Substitutions in a minibinder against Caldisphaera lipoate--protein ligase

The surface our binder covers on the lipoate--protein ligase from Caldisphaera is made of strands, nearby loops and part of a helix. It mixes aromatic and methionine side chains with charged ones. Every structure here is computed, and any effect on binding is a prediction, not a measurement.

The target sequence: MGICELKAKKGLIRVSSQQDKGKIKSISITGDFMVFPEDVIWEMEKGLIGIDVDEKNIREMVKKYLSNAKLMGSSIDDFVEVIICSLRGE

The starting binder, 81 residues long: GKKIAEYPLLMKLEDGSLVKLVVDKDGLWAKEGDELTRIEEDEVVLYQVVKDKETGEEKLREARINKEMLEEFAEWALEQQ

The predicted pose of the binder on its target:
Amino acid sequence: MGICELKAKKGLIRVSSQQDKGKIKSISITGDFMVFPEDVIWEMEKGLIGIDVDEKNIREMVKKYLSNAKLMGSSIDDFVEVIICSLRGE
Amino acid sequence: GKKIAEYPLLMKLEDGSLVKLVVDKDGLWAKEGDELTRIEEDEVVLYQVVKDKETGEEKLREARINKEMLEEFAEWALEQQ
Repeated sequence: MGICELKAKKGLIRVSSQQDKGKIKSISITGDFMVFPEDVIWEMEKGLIGIDVDEKNIREMVKKYLSNAKLMGSSIDDFVEVIICSLRGE
Repeated sequence: GKKIAEYPLLMKLEDGSLVKLVVDKDGLWAKEGDELTRIEEDEVVLYQVVKDKETGEEKLREARINKEMLEEFAEWALEQQ
């Protein structure tokens, strides 16, 4: 299980993740940000399950879920950075 | 006006109870029944209420939100109306 935190523009983002055979097995994203619609982080967590651990694929998936959401306190790049960090074997 | 935005957001009070947030042109308010109390704190604990589409179960996503984010949220919420 890997855990990373990032202090984004206005708040902390924390990601806890596991990978299995080079694919995301589980991921939990928490932090001091607001997102609308409110379910988009949960949908993103689900959508990331089974994705190859690869920065390009992860960035594309994060953009897919967050590009049309209102995000306060953080950015898409912040989420990508902290997700990749958590998967790099911490 | 009477434009009140309801979002799936709850604020945690000191006694652990959760109250709704209400936004109007005059600011952000904590709603306890019919009483509105202006939110003046520099930082609050909020929960975003997320409903599981398959089971209907509600989950709470905790976030510690500072005054700048509360103000940004209030401005955004009023624009949605």

The binder meets this surface with strands, loops and its first helix. We compare each design with the template, meaning the best design so far, which is initially the starting binder.

Design 1. With R61F + F73L, predicted binding is much weaker. In the template, the binder's strand residue R61 hydrogen-bonds to the backbone of target G31 and F33, while its helix residue F73 rests against target M34, F36 and M72. Phenylalanine cannot make those bonds and leucine offers less surface, but the variant cannot be placed reliably, so either could be responsible.

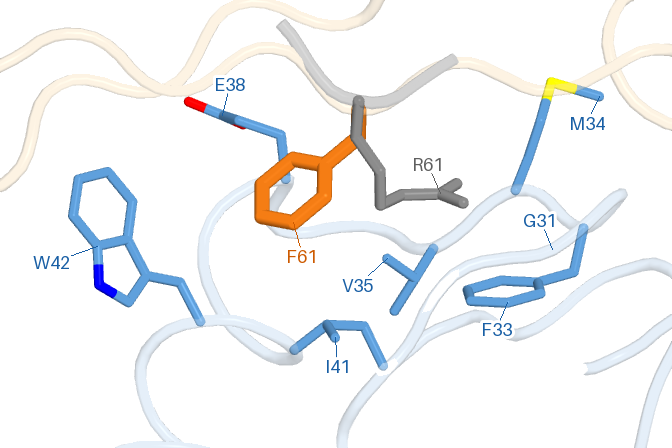
R61F laid onto the earlier design's pose near target G31, F33 and W42, with the old side chain gray, the new one orange and target residues blue. Only one of the repeated predictions is pictured each time, with dashes for its possible hydrogen bonds; some don't hold up in repeat predictions, and the text doesn't count them.

Design 2. M69Q + E72Y + W76I is predicted to weaken binding greatly. In the template's helix, M69 touches target K10 and G73, E72 forms salt bridges with target K10 and K70, and W76 lies against target F36, K70 and M72. Charge and nonpolar bulk are removed together, and again the binder's position is too uncertain to read new contacts.

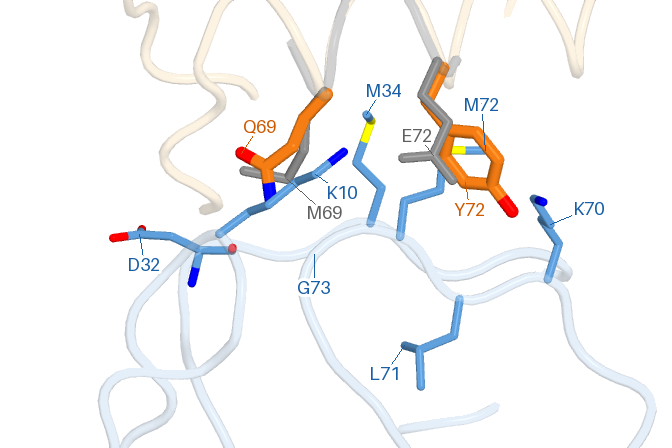
M69Q + E72Y laid onto the earlier design's pose near target K10, K70, M72 and G73.

Design 3. For R64K, the predicted effect is essentially neutral, and the template stays. This strand residue hydrogen-bonds to target D32 through its own backbone, which lysine does just as arginine does.

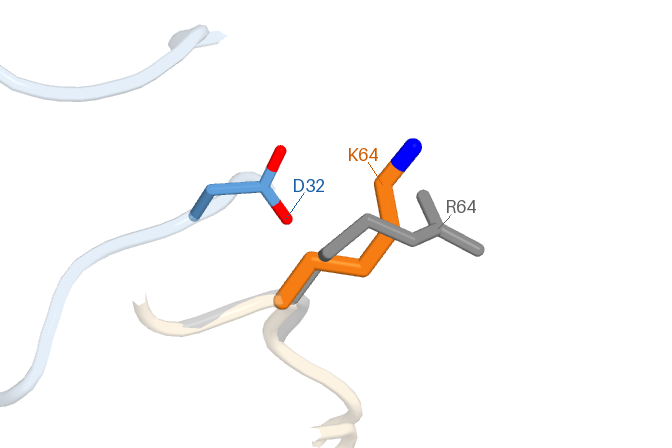
R64K beside target D32.

Design 4. L9I + I65V is predicted to strengthen binding, and it becomes the template. Binder position 9 stays against target F36, while the smaller V65 keeps target M34 but loses F33. Both new residues are beta-branched and suit their strands, but the contacts do not explain the gain or say which substitution supplies it.

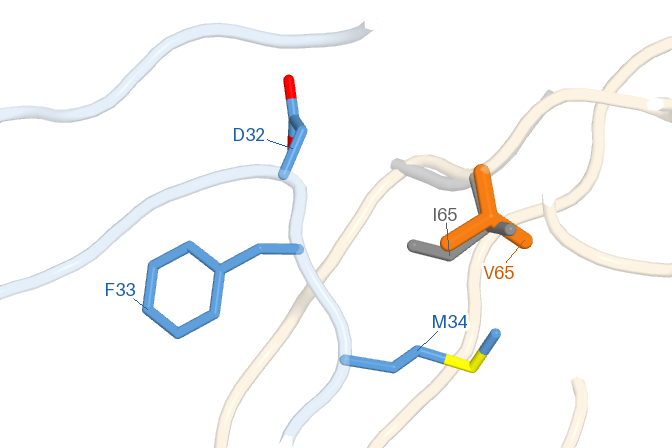
I65V with target D32, F33 and M34.

Design 5. With E54A + R61I, the predicted effect is strongly negative. Binder position 54, in a loop, has no lasting contact with the target before or after. I61 gives up arginine's hydrogen bonds to target G31 and F33 and makes no persistent contact in return, so it is the likelier cause.

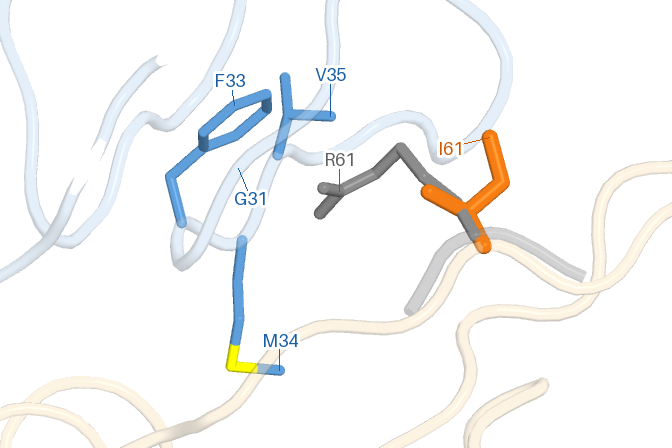
R61I near target G31, F33, M34 and V35.

Design 6. V50A gives stronger predicted binding and is carried forward. On its strand, alanine still touches target E38, D39 and W42, as valine does. Elsewhere, binder Q48 gains contact with target M34, binder R61 with target W42, and binder M69 with target F33. The smaller side chain may let the surfaces settle closer.

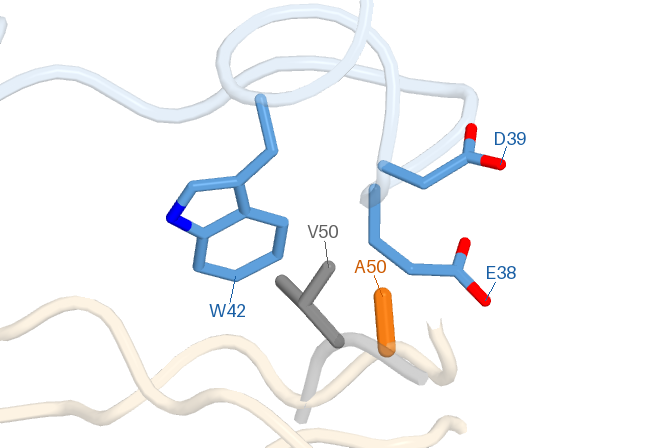
V50A facing target E38, D39 and W42.

Design 7. Predicted binding is weaker with K59F + R64Y. The binder's F59 lies against target W42, as the lysine does, and its Y64 keeps the backbone hydrogen bond to target D32 while adding some packing there. The contacts give no clear cause, though losing positive charges beside an acidic surface could matter.

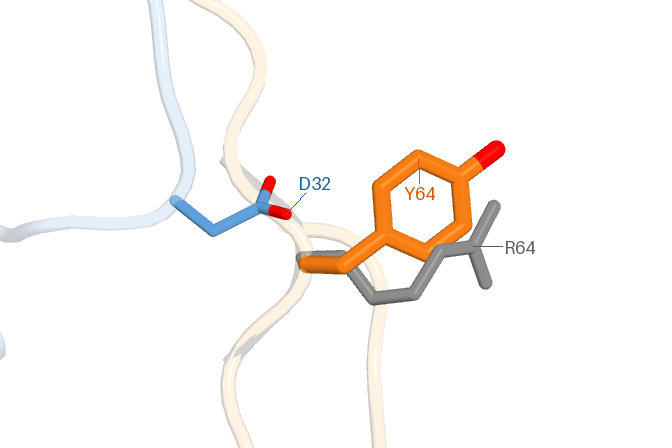
R64Y beside target D32.

Design 8. E54D + R61I is predicted to weaken binding sharply. Binder position 54 goes from grazing target K46 to forming a salt bridge with it. I61 still touches target W42 but loses the hydrogen bonds to target G31 and F33, and binder P8 leaves target E38. A salt bridge from the loop apparently cannot make up for the missing arginine.

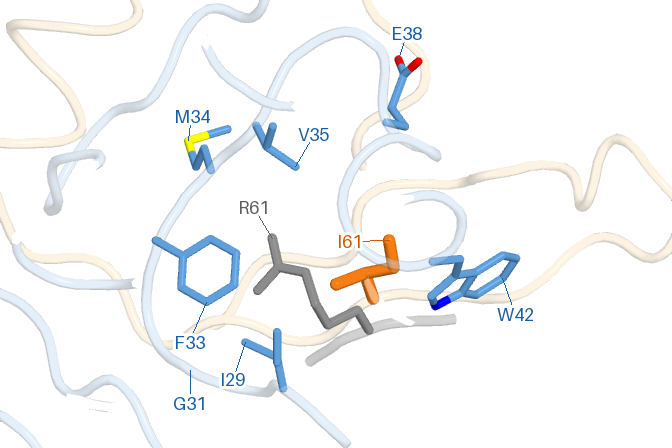
R61I among target G31, F33, E38 and W42.

Design 9. A50G leaves predicted binding about the same, so the template keeps alanine. Glycine only brushes target E38 and W42 and no longer reaches D39, while binder Q48 picks up target E38. Staying small seems to matter more here than the contacts of the methyl group.

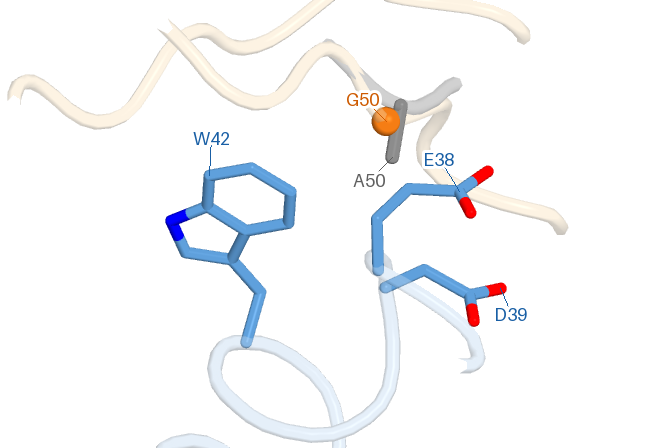
A50G facing target E38, D39 and W42.

Design 10. For E62P + E72Q + F73N, predicted binding is far weaker. The binder's P62 now touches target D32, but in its helix Q72 loses the salt bridges to target K10 and K70. N73 hydrogen-bonds to target K70 and keeps target M72, yet leaves M34 and F36. A small polar group is probably poor cover for that nonpolar patch, though the other substitutions may share the cost.

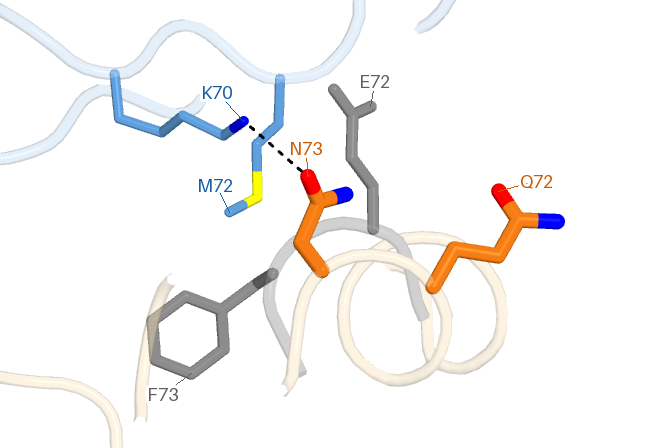
F73N + E72Q near target K70 and M72, with the old binder laid onto the new pose.

Design 11. Q48D has a large negative predicted effect. In the template, this strand glutamine touches target M34 and hydrogen-bonds to the backbone of target V35. Aspartate loses both interactions and sits against target E38 instead. It is shorter, lacks the amide donor and brings like charges together, all of which plausibly hurt.

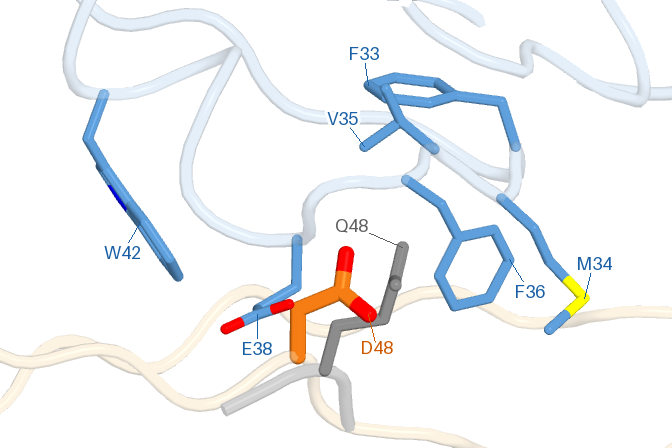
Q48D near target M34, V35 and E38.

Design 12. Q48M + A50G + K59L is predicted to weaken binding. The binder's M48 touches target M34 and E38 but cannot donate the hydrogen bond to V35. Its G50 makes only glancing contact, and its L59 stays on target W42. Since A50G alone is neutral, suspicion falls on the lost hydrogen bond or the lost charge at 59.

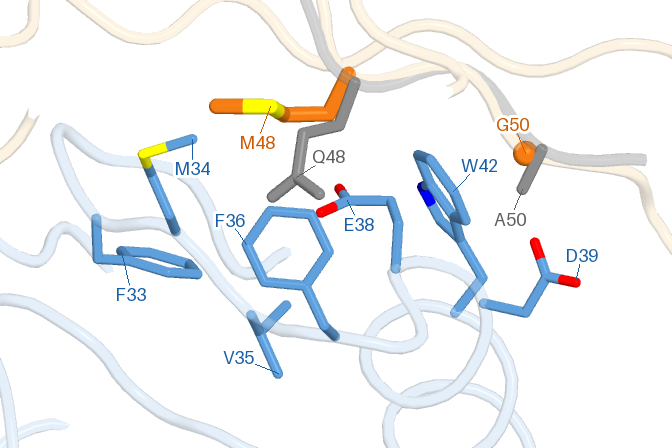
Q48M + A50G with target M34, V35, E38, D39 and W42.

Design 13. With I9L + A50V + R61I, the predicted effect is heavily negative. The binder's L9 and V50 keep the same partners as the residues they replace, while I61 loses hold of target G31, F33 and W42. That fits the earlier losses at 61, although restoring valine also undoes a favorable substitution.

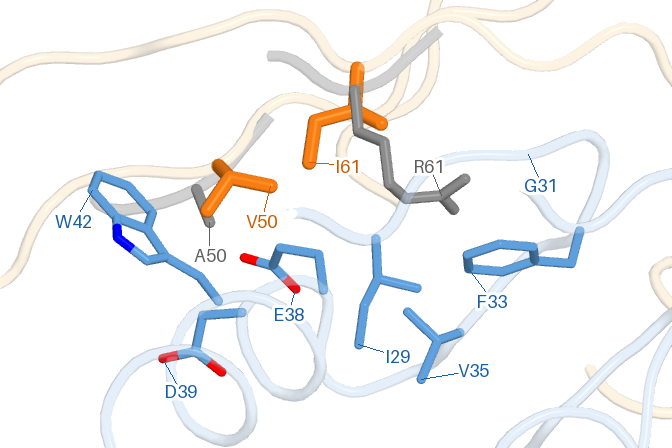
A50V + R61I with target G31, F33, E38, D39 and W42.

Design 14. Q48T makes predicted binding weaker. Threonine touches target E38 but loses target M34 and the hydrogen bond to V35, probably because it is too short. The penalty is smaller than with aspartate, consistent with an added cost for negative charge here.

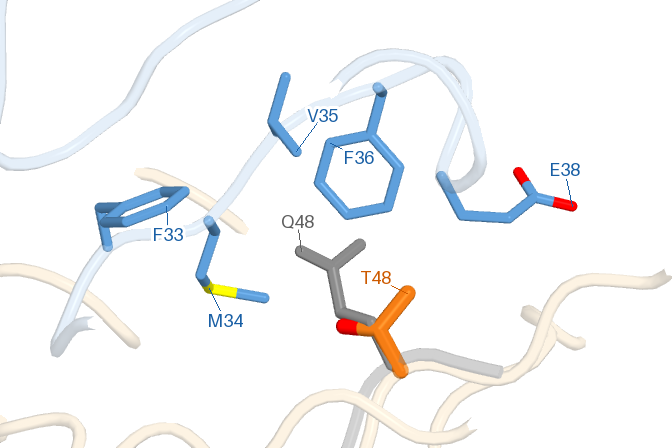
Q48T near target M34, V35 and E38.

Design 15. For Y7R + E54K + K59R, the predicted effect is positive, and this becomes the template. In a binder loop, Y7 only skims target F36, whereas R7 lies against F36 and forms a salt bridge with target E38. The binder's R59 keeps target W42 and adds a salt bridge to target E45, while its K54 makes no lasting contact. Better charge pairing is a reasonable explanation, but no single substitution can take the credit.

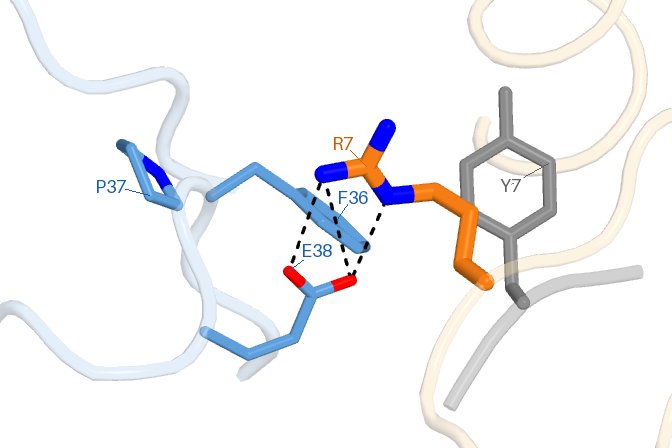
Y7R beside target F36, P37 and E38.

Design 16. Predicted binding is much weaker with A50Y. Tyrosine keeps alanine's contacts with target D39 and W42 and adds a hydrogen bond to target E43. However, binder R7 and Q48 lose their packing against target E38, and binder D52 leaves target W42. The large ring probably props the surfaces apart.

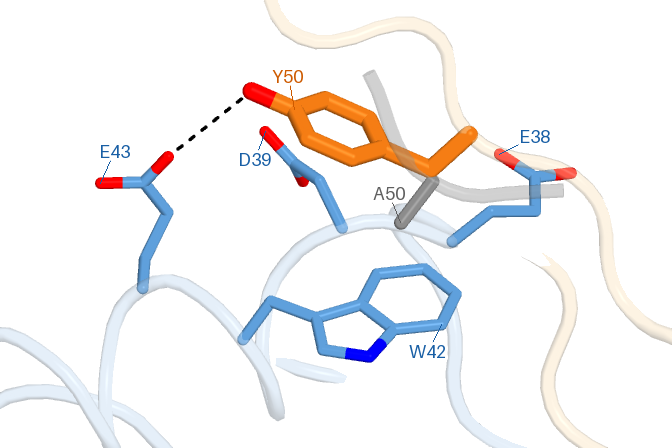
A50Y facing target E38, D39, W42 and E43.

Design 17. R7K is predicted to weaken binding. Lysine still touches target F36 but loses both the packing and the salt bridge with target E38. The charge is the same, so arginine's longer reach and broad guanidinium group seem to be what counts.

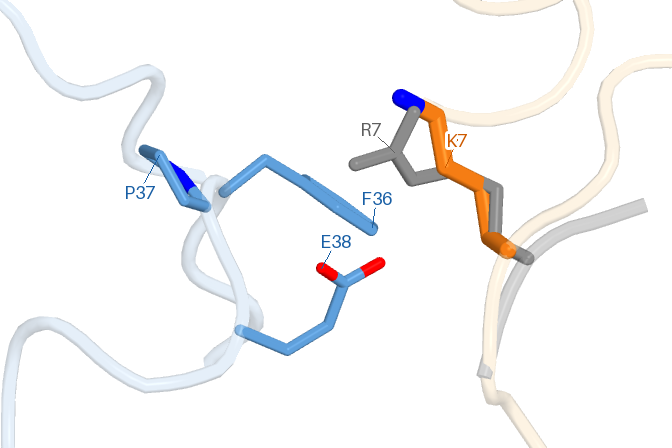
R7K beside target F36, P37 and E38.

The best design overall is design 15, which carries Y7R + L9I + V50A + E54K + K59R + I65V. Its predicted binding is much stronger than that of the starting binder, and its interface is modelled with confidence.

The final sequence: GKKIAERPILMKLEDGSLVKLVVDKDGLWAKEGDELTRIEEDEVVLYQVAKDKKTGEERLREARVNKEMLEEFAEWALEQQ

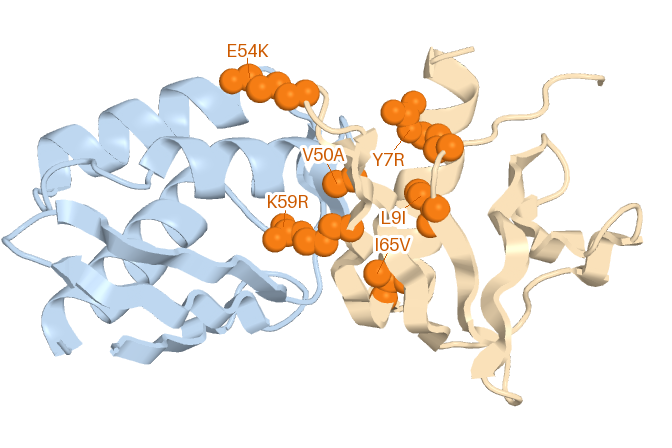
The whole final complex, with the target pale blue, the binder pale orange and side chains that differ from the start as orange spheres.

So what does this target want? The predictions favor long hydrogen-bond donors that reach its backbone: binder Q48 for target V35, and binder R61 for target G31 and F33. Every design that replaces either fares worse, although R61 is never changed alone.

They also favor nonpolar cover for target M34, F36 and M72, supplied by binder I9, V65, M69, F73 and W76, though the evidence comes from combined substitutions. Along the target's acidic side, they favor arginine at binder position 7 for target E38 and, less certainly, at 59 for target W42 and E45. Binder position 50 should stay small, with alanine or glycine, while 64 bonds through its backbone and accepts lysine as well as arginine.

The things to avoid, on these predictions, are bulk at binder position 50, a short or acidic residue at 48, a nonpolar one at 61, and probably any trimming of the helix's aromatic side chains.